Student: What is the target, and where does the binder sit?

Tutor: It is a pyrrolo-quinoline quinone repeat domain-containing protein from Chloroflexota, possibly just one domain. The binder, a nanobody, is modelled against a patch of strands and adjoining loops. All structures and binding effects here are computed, not measured.

Student: The target sequence is: MSGSVYIGSEDFTLRAFDSATGTPLWSYLTGGQVLGGPTATSSAVYFGSNDNNVYALDASTGANLWTVDRQRKWDTFGPENKRDYCR

The starting nanobody, numbered sequentially rather than by an antibody scheme, is: QVQLQESGGGLVQAGGSLRLSCAASERTFSIKIMGWFRQGPGKEREFAAAIYLRSGLTYYADSVKGRFTISRDNDKNTVYLQMNSLKPDDTAVYYCAASRGNVLNFRNPTARFYYWGQGTQVTVSS

This is the structural model for those sequences.
Amino acid sequence: MSGSVYIGSEDFTLRAFDSATGTPLWSYLTGGQVLGGPTATSSAVYFGSNDNNVYALDASTGANLWTVDRQRKWDTFGPENKRDYCR
Amino acid sequence: QVQLQESGGGLVQAGGSLRLSCAASERTFSIKIMGWFRQGPGKEREFAAAIYLRSGLTYYADSVKGRFTISRDNDKNTVYLQMNSLKPDDTAVYYCAASRGNVLNFRNPTARFYYWGQGTQVTVSS
């Protein structure tokens, strides 16, 4: 496993480290605990937070690519785009 | 608009202490990170310390860890840098900086800091 390691924390952050040295690369603060394991590609890292959002961040910089409210329902879009999905 | 005003710089002997302050002029709820950078004579501006305003999480450059403490007073929209055990190498202009984003990038620490103070000089004599 080369490149970066991504660790969620009860301190509300997702943190990235150099996998070879452990050197901190970036930190991203969410509104809630980050307890699950993130999923990463070469370009992005994806994870959930207890703030009810799913995040996608740039793998190299930690910049936000998108954020989606986890409570939004999917498969049932109507005139209003307010949806809850799994929690 | 966010305006940042530093204070507390000055001349101090090696081994001494100083406390810098940085007051933000408006809505700190849109500002998520504040930090301190420094630029010594003939050097590039470097990261010293940062704090996430909501959570209070702090980060420090290795060169200041254990000697400097960043803290916040959200009621006053102010962050502080307590600098202890000062060395001549700490001589620099110290800049307060602020970000509306949630990321600290340690490979490019200035990248997401769009608001900067004018700087305050700290001089540490032997």

Is binding gained or reduced with N102M, in CDR3?

Tutor: Reduced, in the prediction. Methionine keeps asparagine's contacts with target Tyr28 and Leu29, including the backbone hydrogen bond to Leu29. Binder Arg107 loses its bond to target Ser60's backbone, so the cost may be indirect.

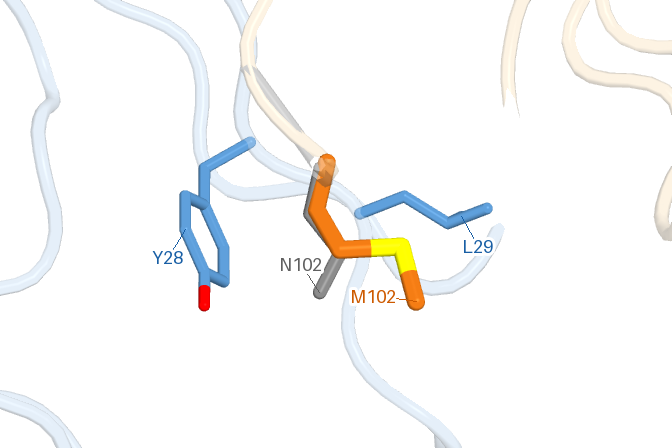
N102M beside target Tyr28 and Leu29, with the old side chain gray, the new one orange and target residues blue. Each close-up shows one of several predicted models, with close polar atoms joined by dashes; only those that persist from model to model count as bonds in the text.

Student: Does the V103T mutant lose affinity?

Tutor: No, it gains predicted affinity and becomes the reference, the design to beat. Threonine rests against target Gly62 as valine does, but also hydrogen-bonds to its backbone. Adding a hydroxyl without adding bulk probably suits this loop.

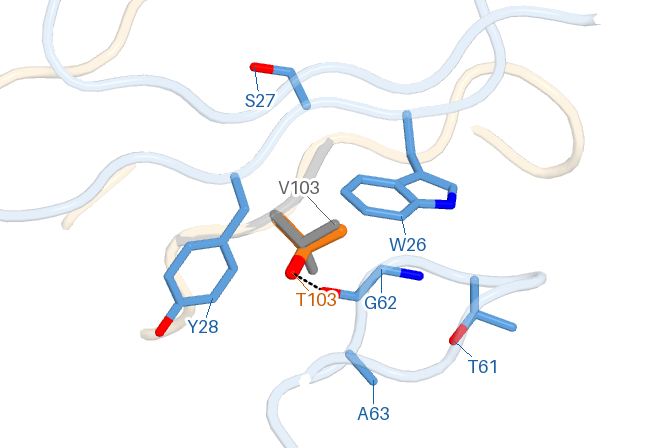
V103T near target Thr61, Gly62 and Ala63.

Student: Would you expect F29G, F106L and R112S together to loosen the hold?

Tutor: No, the modelled hold tightens, and all three join the reference. In CDR3, Leu106 gives up target Trp26 but keeps Pro24, Leu25 and the backbone bond to Leu25. Binder Gly29, in CDR1, and Ser112 make no lasting contact, while Lys32, Tyr52 and Arg54 gain packing against target Leu29, Ser27 and Phe12, respectively. No single swap can take the credit.

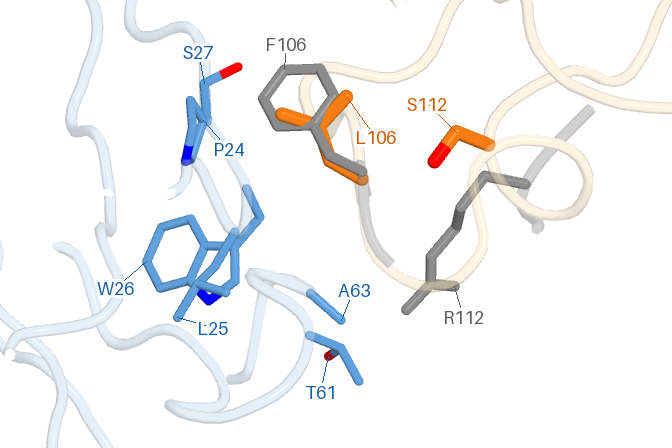
F106L and R112S with target Pro24, Leu25, Trp26 and Ala63.

Student: Is L57N with N102I and T103W an improvement?

Tutor: No, a large predicted regression, with no reliable placement of the nanobody. In the reference, Leu57 meets target Arg15, while Asn102 and Thr103 hydrogen-bond to target Tyr28 and Gly62. Losing those polar side chains or accommodating tryptophan could be responsible.

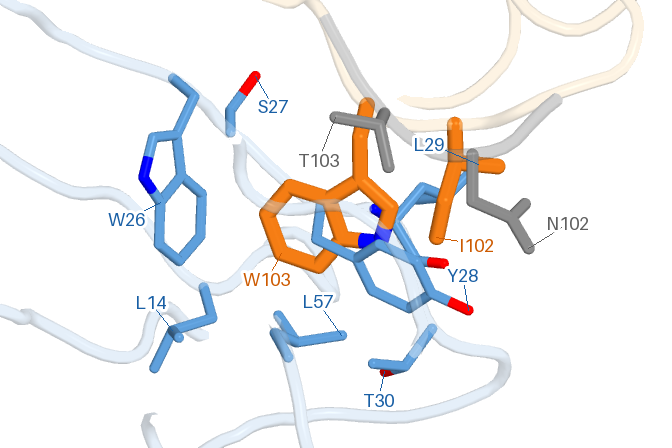
T103W and N102I overlaid on the reference pose, near target Trp26, Tyr28 and Leu29.

Student: What is your best estimate for K32E, L57S and L106A: is binding strengthened, weakened or preserved?

Tutor: Greatly weakened, by this estimate. In CDR1, Glu32 only grazes target Leu29, where lysine lies against it. Binder Ser57 trades target Arg15 for a hydrogen bond to Asp11, and binder Ala106 keeps leucine's partners with less surface. Reduced nonpolar packing is a plausible shared cause.

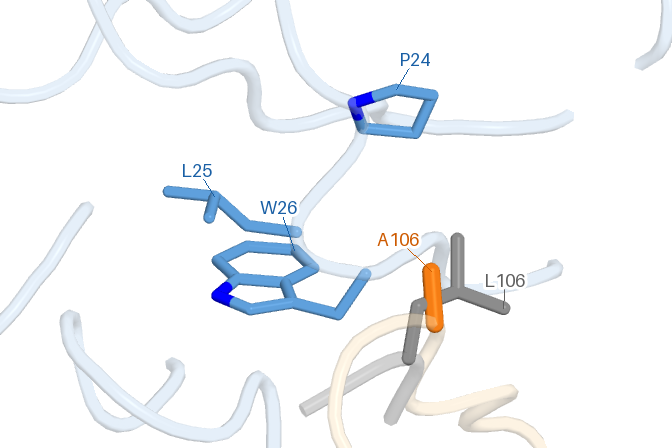
L106A beside target Pro24, Leu25 and Trp26.

Student: Is binding gained or reduced with N105S?

Tutor: Reduced, as computed. This CDR3 asparagine leans on target Thr61; the shorter serine leaves it and merely brushes target Leu25 and Trp26. Binder Lys32, Arg54 and Leu57 also lose contacts, apparently outweighing new hydrogen bonds elsewhere.

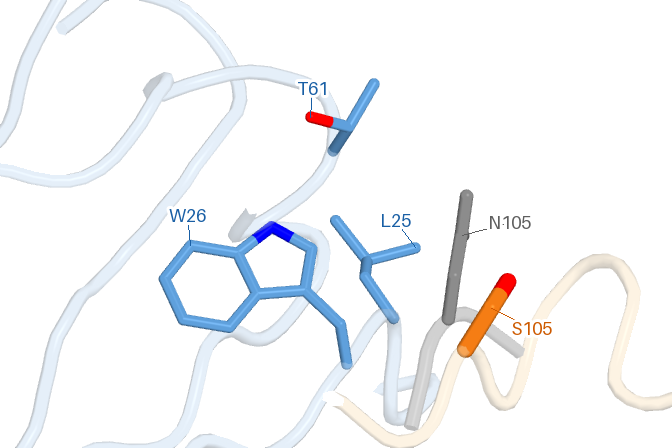
N105S with target Leu25, Trp26 and Thr61.

Student: Does the CDR2 mutant with Y52F, S55N and Y59H lose affinity?

Tutor: Yes, predicted affinity drops. Phe52 still lies against target Ser27 and Leu29 but, lacking the hydroxyl, loses the hydrogen bonds to Ser27. Binder His59 leaves target Pro24 and scarcely reaches Ser27. A new bond from Asn55 to target Asp11's backbone seems insufficient compensation.

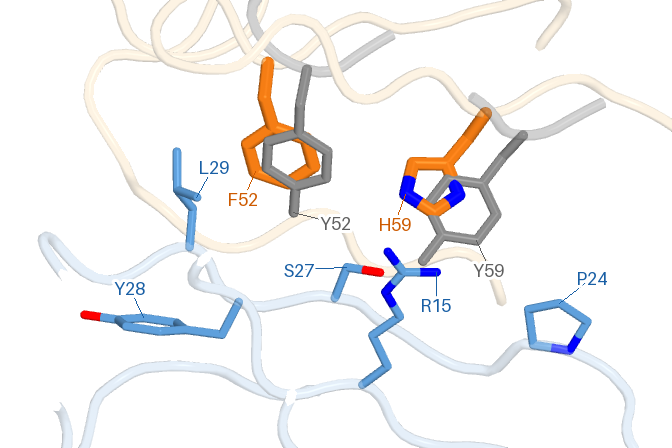
Y52F and Y59H near target Pro24, Ser27 and Leu29.

Student: Would you expect T28P, N102R and Y114A to loosen the hold?

Tutor: No, the expected hold is about the same, so the reference stays. Arg102 keeps the packing and backbone pairing, exchanging a hydrogen bond to target Tyr28 for another to Leu29's backbone, perhaps an even trade. Binder positions 28 and 114 have no persistent contact either way.

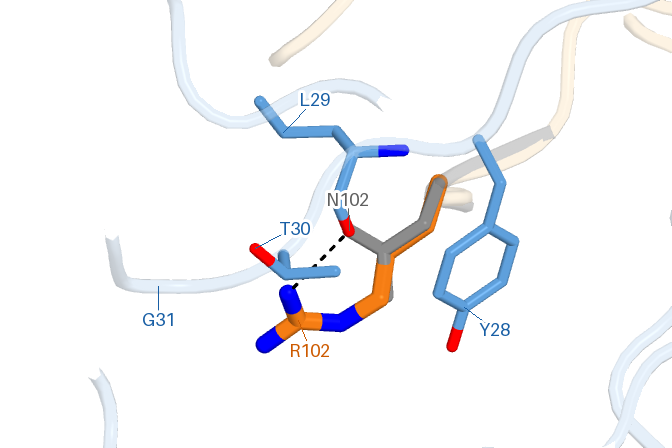
N102R beside target Tyr28, Leu29 and Thr30.

Student: Does Y59W improve binding?

Tutor: No, it is a large regression in the prediction. Tryptophan retains target Pro24 and Ser27 and reaches Arg15. However, binder Leu57 loses that arginine, and binder Lys32 and Asn102 lose interactions too. The larger ring may unsettle its surroundings.

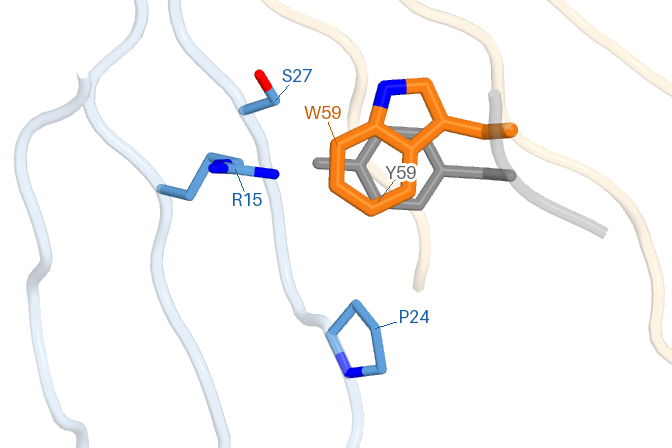
Y59W with target Arg15, Pro24 and Ser27.

Student: Would you estimate that R54E strengthens, weakens or preserves binding?

Tutor: Weakens it, by this estimate. The CDR2 arginine lies against target Phe12, whereas glutamate only skims target Leu29. A long, positive side chain probably suits that aromatic ring better than a shorter, negative one.

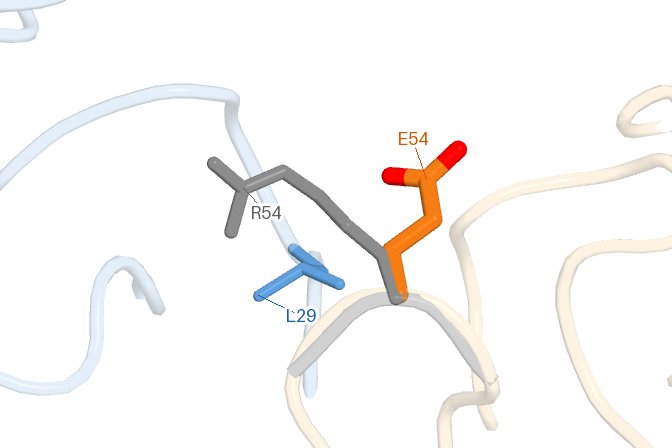
R54E near target Leu29, with the reference overlaid on the mutant's pose.

Student: Is binding gained or reduced with S55G and T58A?

Tutor: Gained, according to the prediction, and both enter the reference. Neither new residue holds the target, but their CDR2 neighbours Arg54 and Leu57 pick up target Leu29 and Thr13, although Asn102 loses its bond to target Tyr28. Smaller residues may let the loop settle better.

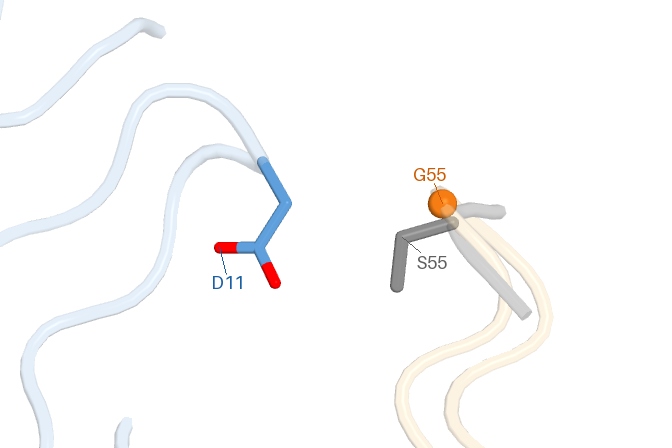
S55G near target Asp11.

Student: Does the Y52Q mutant lose affinity?

Tutor: Yes, the computed loss is large. Glutamine still hydrogen-bonds to target Ser27's side chain, but loses the bond to its backbone and the packing against Ser27 and Leu29. Polarity alone apparently cannot replace tyrosine.

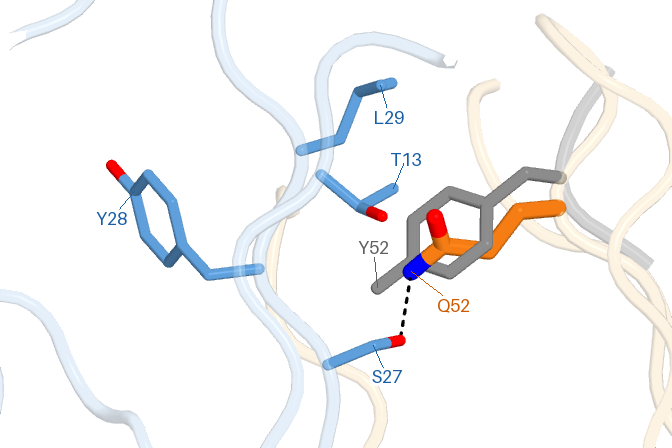
Y52Q with target Thr13, Ser27 and Leu29.

Student: Would you expect Y59R with L106S to loosen the hold?

Tutor: Yes, the modelled hold loosens greatly, and the nanobody shifts. Arg59 abandons target Pro24 and Ser27, while Ser106 keeps target Leu25 but also leaves Pro24. That nonpolar proline probably prefers a ring or leucine to these polar replacements.

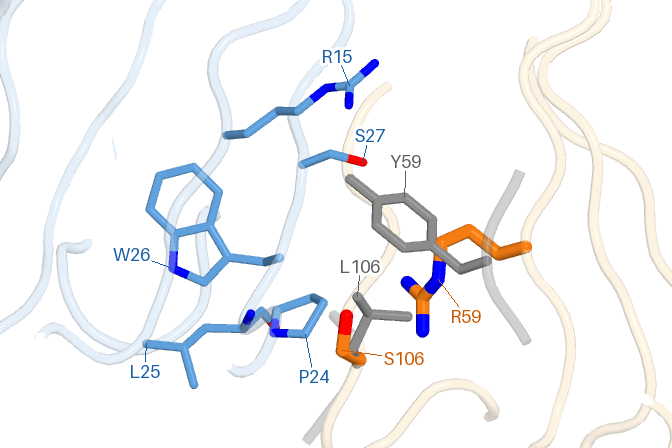
L106S and Y59R near target Pro24, Leu25 and Ser27.

Student: Do T28D, G55N and T103G make an improvement?

Tutor: No, a severe predicted regression, with no dependable bound arrangement to inspect. Gly103 lacks the hydroxyl that can reach target Gly62, and Asn55 restores bulk to CDR2. Binder position 28 has no stable contact in the reference, but blame cannot be assigned.

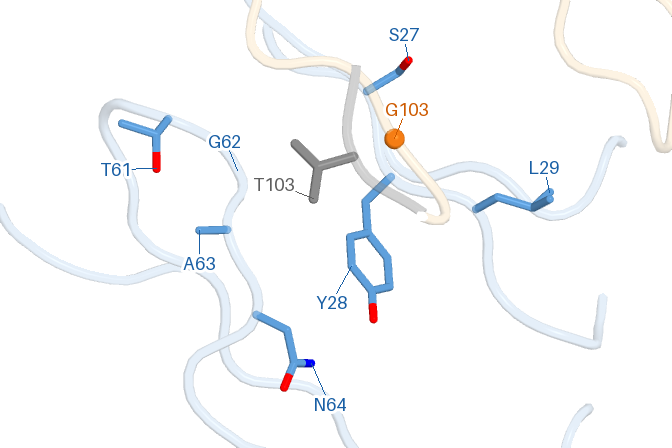
T103G overlaid on the reference pose, near target Tyr28 and Gly62.

Student: What is your estimate for L57V, Y59R and T103S: stronger, weaker or preserved binding?

Tutor: Much weaker, by this estimate. Arg59 hydrogen-bonds to target Ser27 but brings positive charge close to target Arg15, suggesting repulsion. Val57 exchanges target Thr13 and Arg15 for Asp11. Ser103 bonds to the backbones of target Thr61 and Gly62 without rescuing the combination.

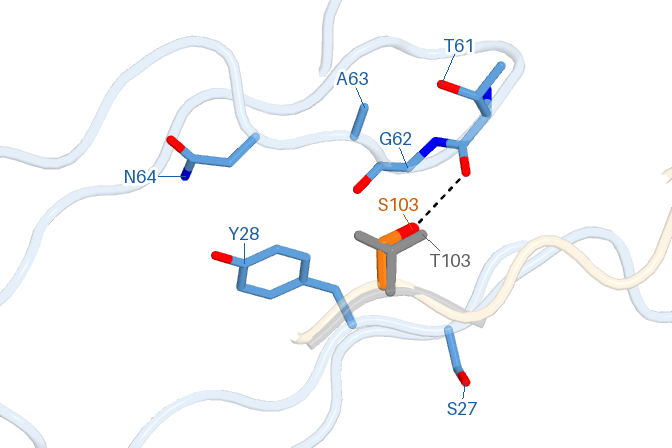
T103S beside target Tyr28, Thr61 and Gly62.

Student: Is binding gained or reduced with Y52R?

Tutor: Sharply reduced, as modelled. Arginine preserves the hydrogen bonding to target Ser27 but not the packing against Ser27 and Leu29, and binder Lys32 and Leu57 lose contacts. This suggests the ring matters alongside the bonds.

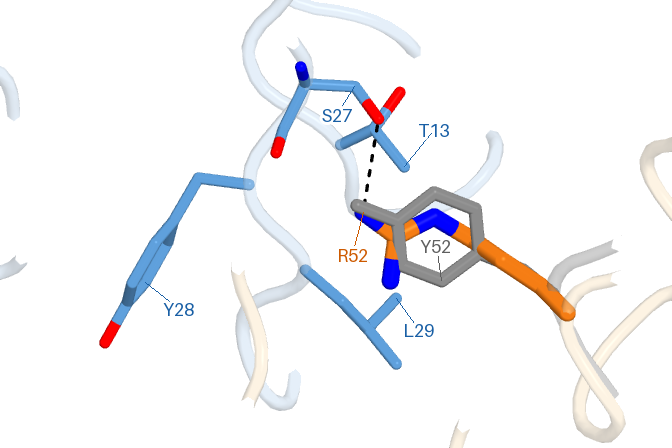
Y52R with target Thr13, Ser27 and Leu29.

Student: Does the mutant with T103G and A111G lose affinity?

Tutor: Yes, predicted affinity falls. Gly103 loses both the hydrogen bond and the packing at target Gly62. That is the likelier cause, since binder position 111 has no regular contact, though either glycine might make CDR3 too flexible.

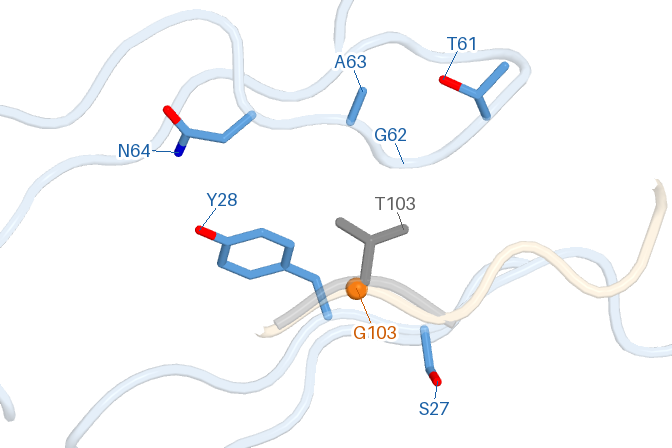
T103G near target Ser27, Tyr28 and Gly62.

Student: Would you expect Y52P and Y59F to loosen the hold?

Tutor: Yes, it is expected to loosen greatly. Pro52 loses the bonds to target Ser27 and hardly reaches Leu29, while Phe59 leaves target Pro24 and only grazes Ser27. Binder Lys32 and Arg54 lose their packing too, perhaps because proline distorts CDR2.

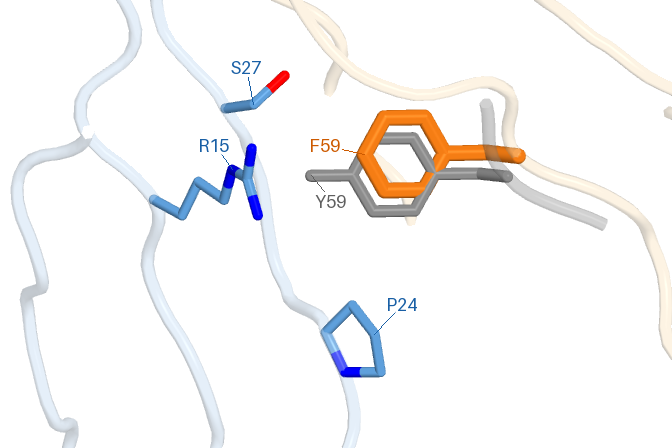
Y59F beside target Arg15, Pro24 and Ser27.

Student: Does L104Y represent an improvement?

Tutor: No, a large computed regression. Both residues make the same backbone bond to target Ser27. Binder Tyr59 loses target Pro24, but other contacts appear, so the contacts do not explain a drop this large.

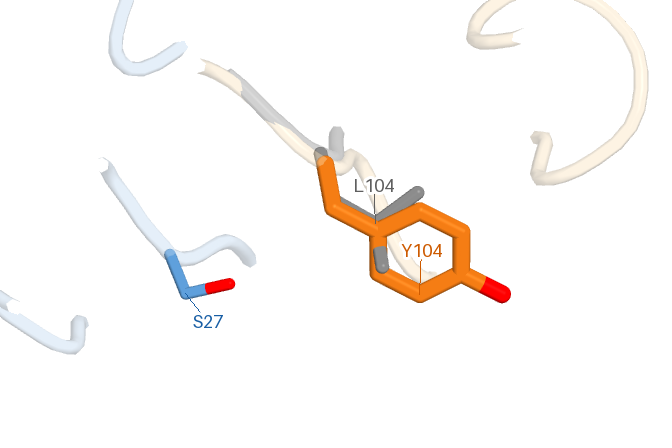
L104Y beside target Ser27.

Student: Which design comes out best overall?

Tutor: The one carrying F29G, S55G, T58A, V103T, F106L and R112S. It is predicted to bind far better than the start, with a confidently modelled interface.

Its sequence is: QVQLQESGGGLVQAGGSLRLSCAASERTGSIKIMGWFRQGPGKEREFAAAIYLRGGLAYYADSVKGRFTISRDNDKNTVYLQMNSLKPDDTAVYYCAASRGNTLNLRNPTASFYYWGQGTQVTVSS

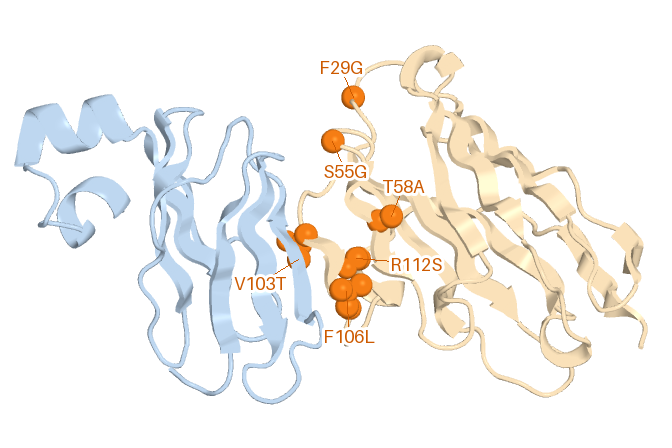
The final complex, with the target pale blue, the binder pale orange and side chains that differ from the start as orange spheres.

Student: So what does this target want from a binder?

Tutor: The predictions favor a CDR3 whose positions 102, 104 and 106 pair, backbone to backbone, with target Leu29, Ser27 and Leu25. Side chains still matter there: asparagine suits 102, with arginine tolerated in one combination, and leucine serves at 104 and 106. They also favor keeping binder Asn105 and placing threonine at 103 to hydrogen-bond with target Gly62.

In CDR2, they favor Tyr52, offering both ring and hydroxyl to target Ser27, and Tyr59 against target Pro24 and Ser27. Arg54 covers target Phe12, and Leu57 covers target Thr13 and Arg15, with small residues at binder positions 55 and 58 helping as a pair. From CDR1, Lys32 adds contact with target Leu29.

They disfavor replacing either of those tyrosines, putting glutamate at binder position 54, methionine at 102 or tyrosine at 104. On the less certain evidence of combined swaps, they also disfavor glycine at 103, very small residues at 106 and positive charge beside target Arg15.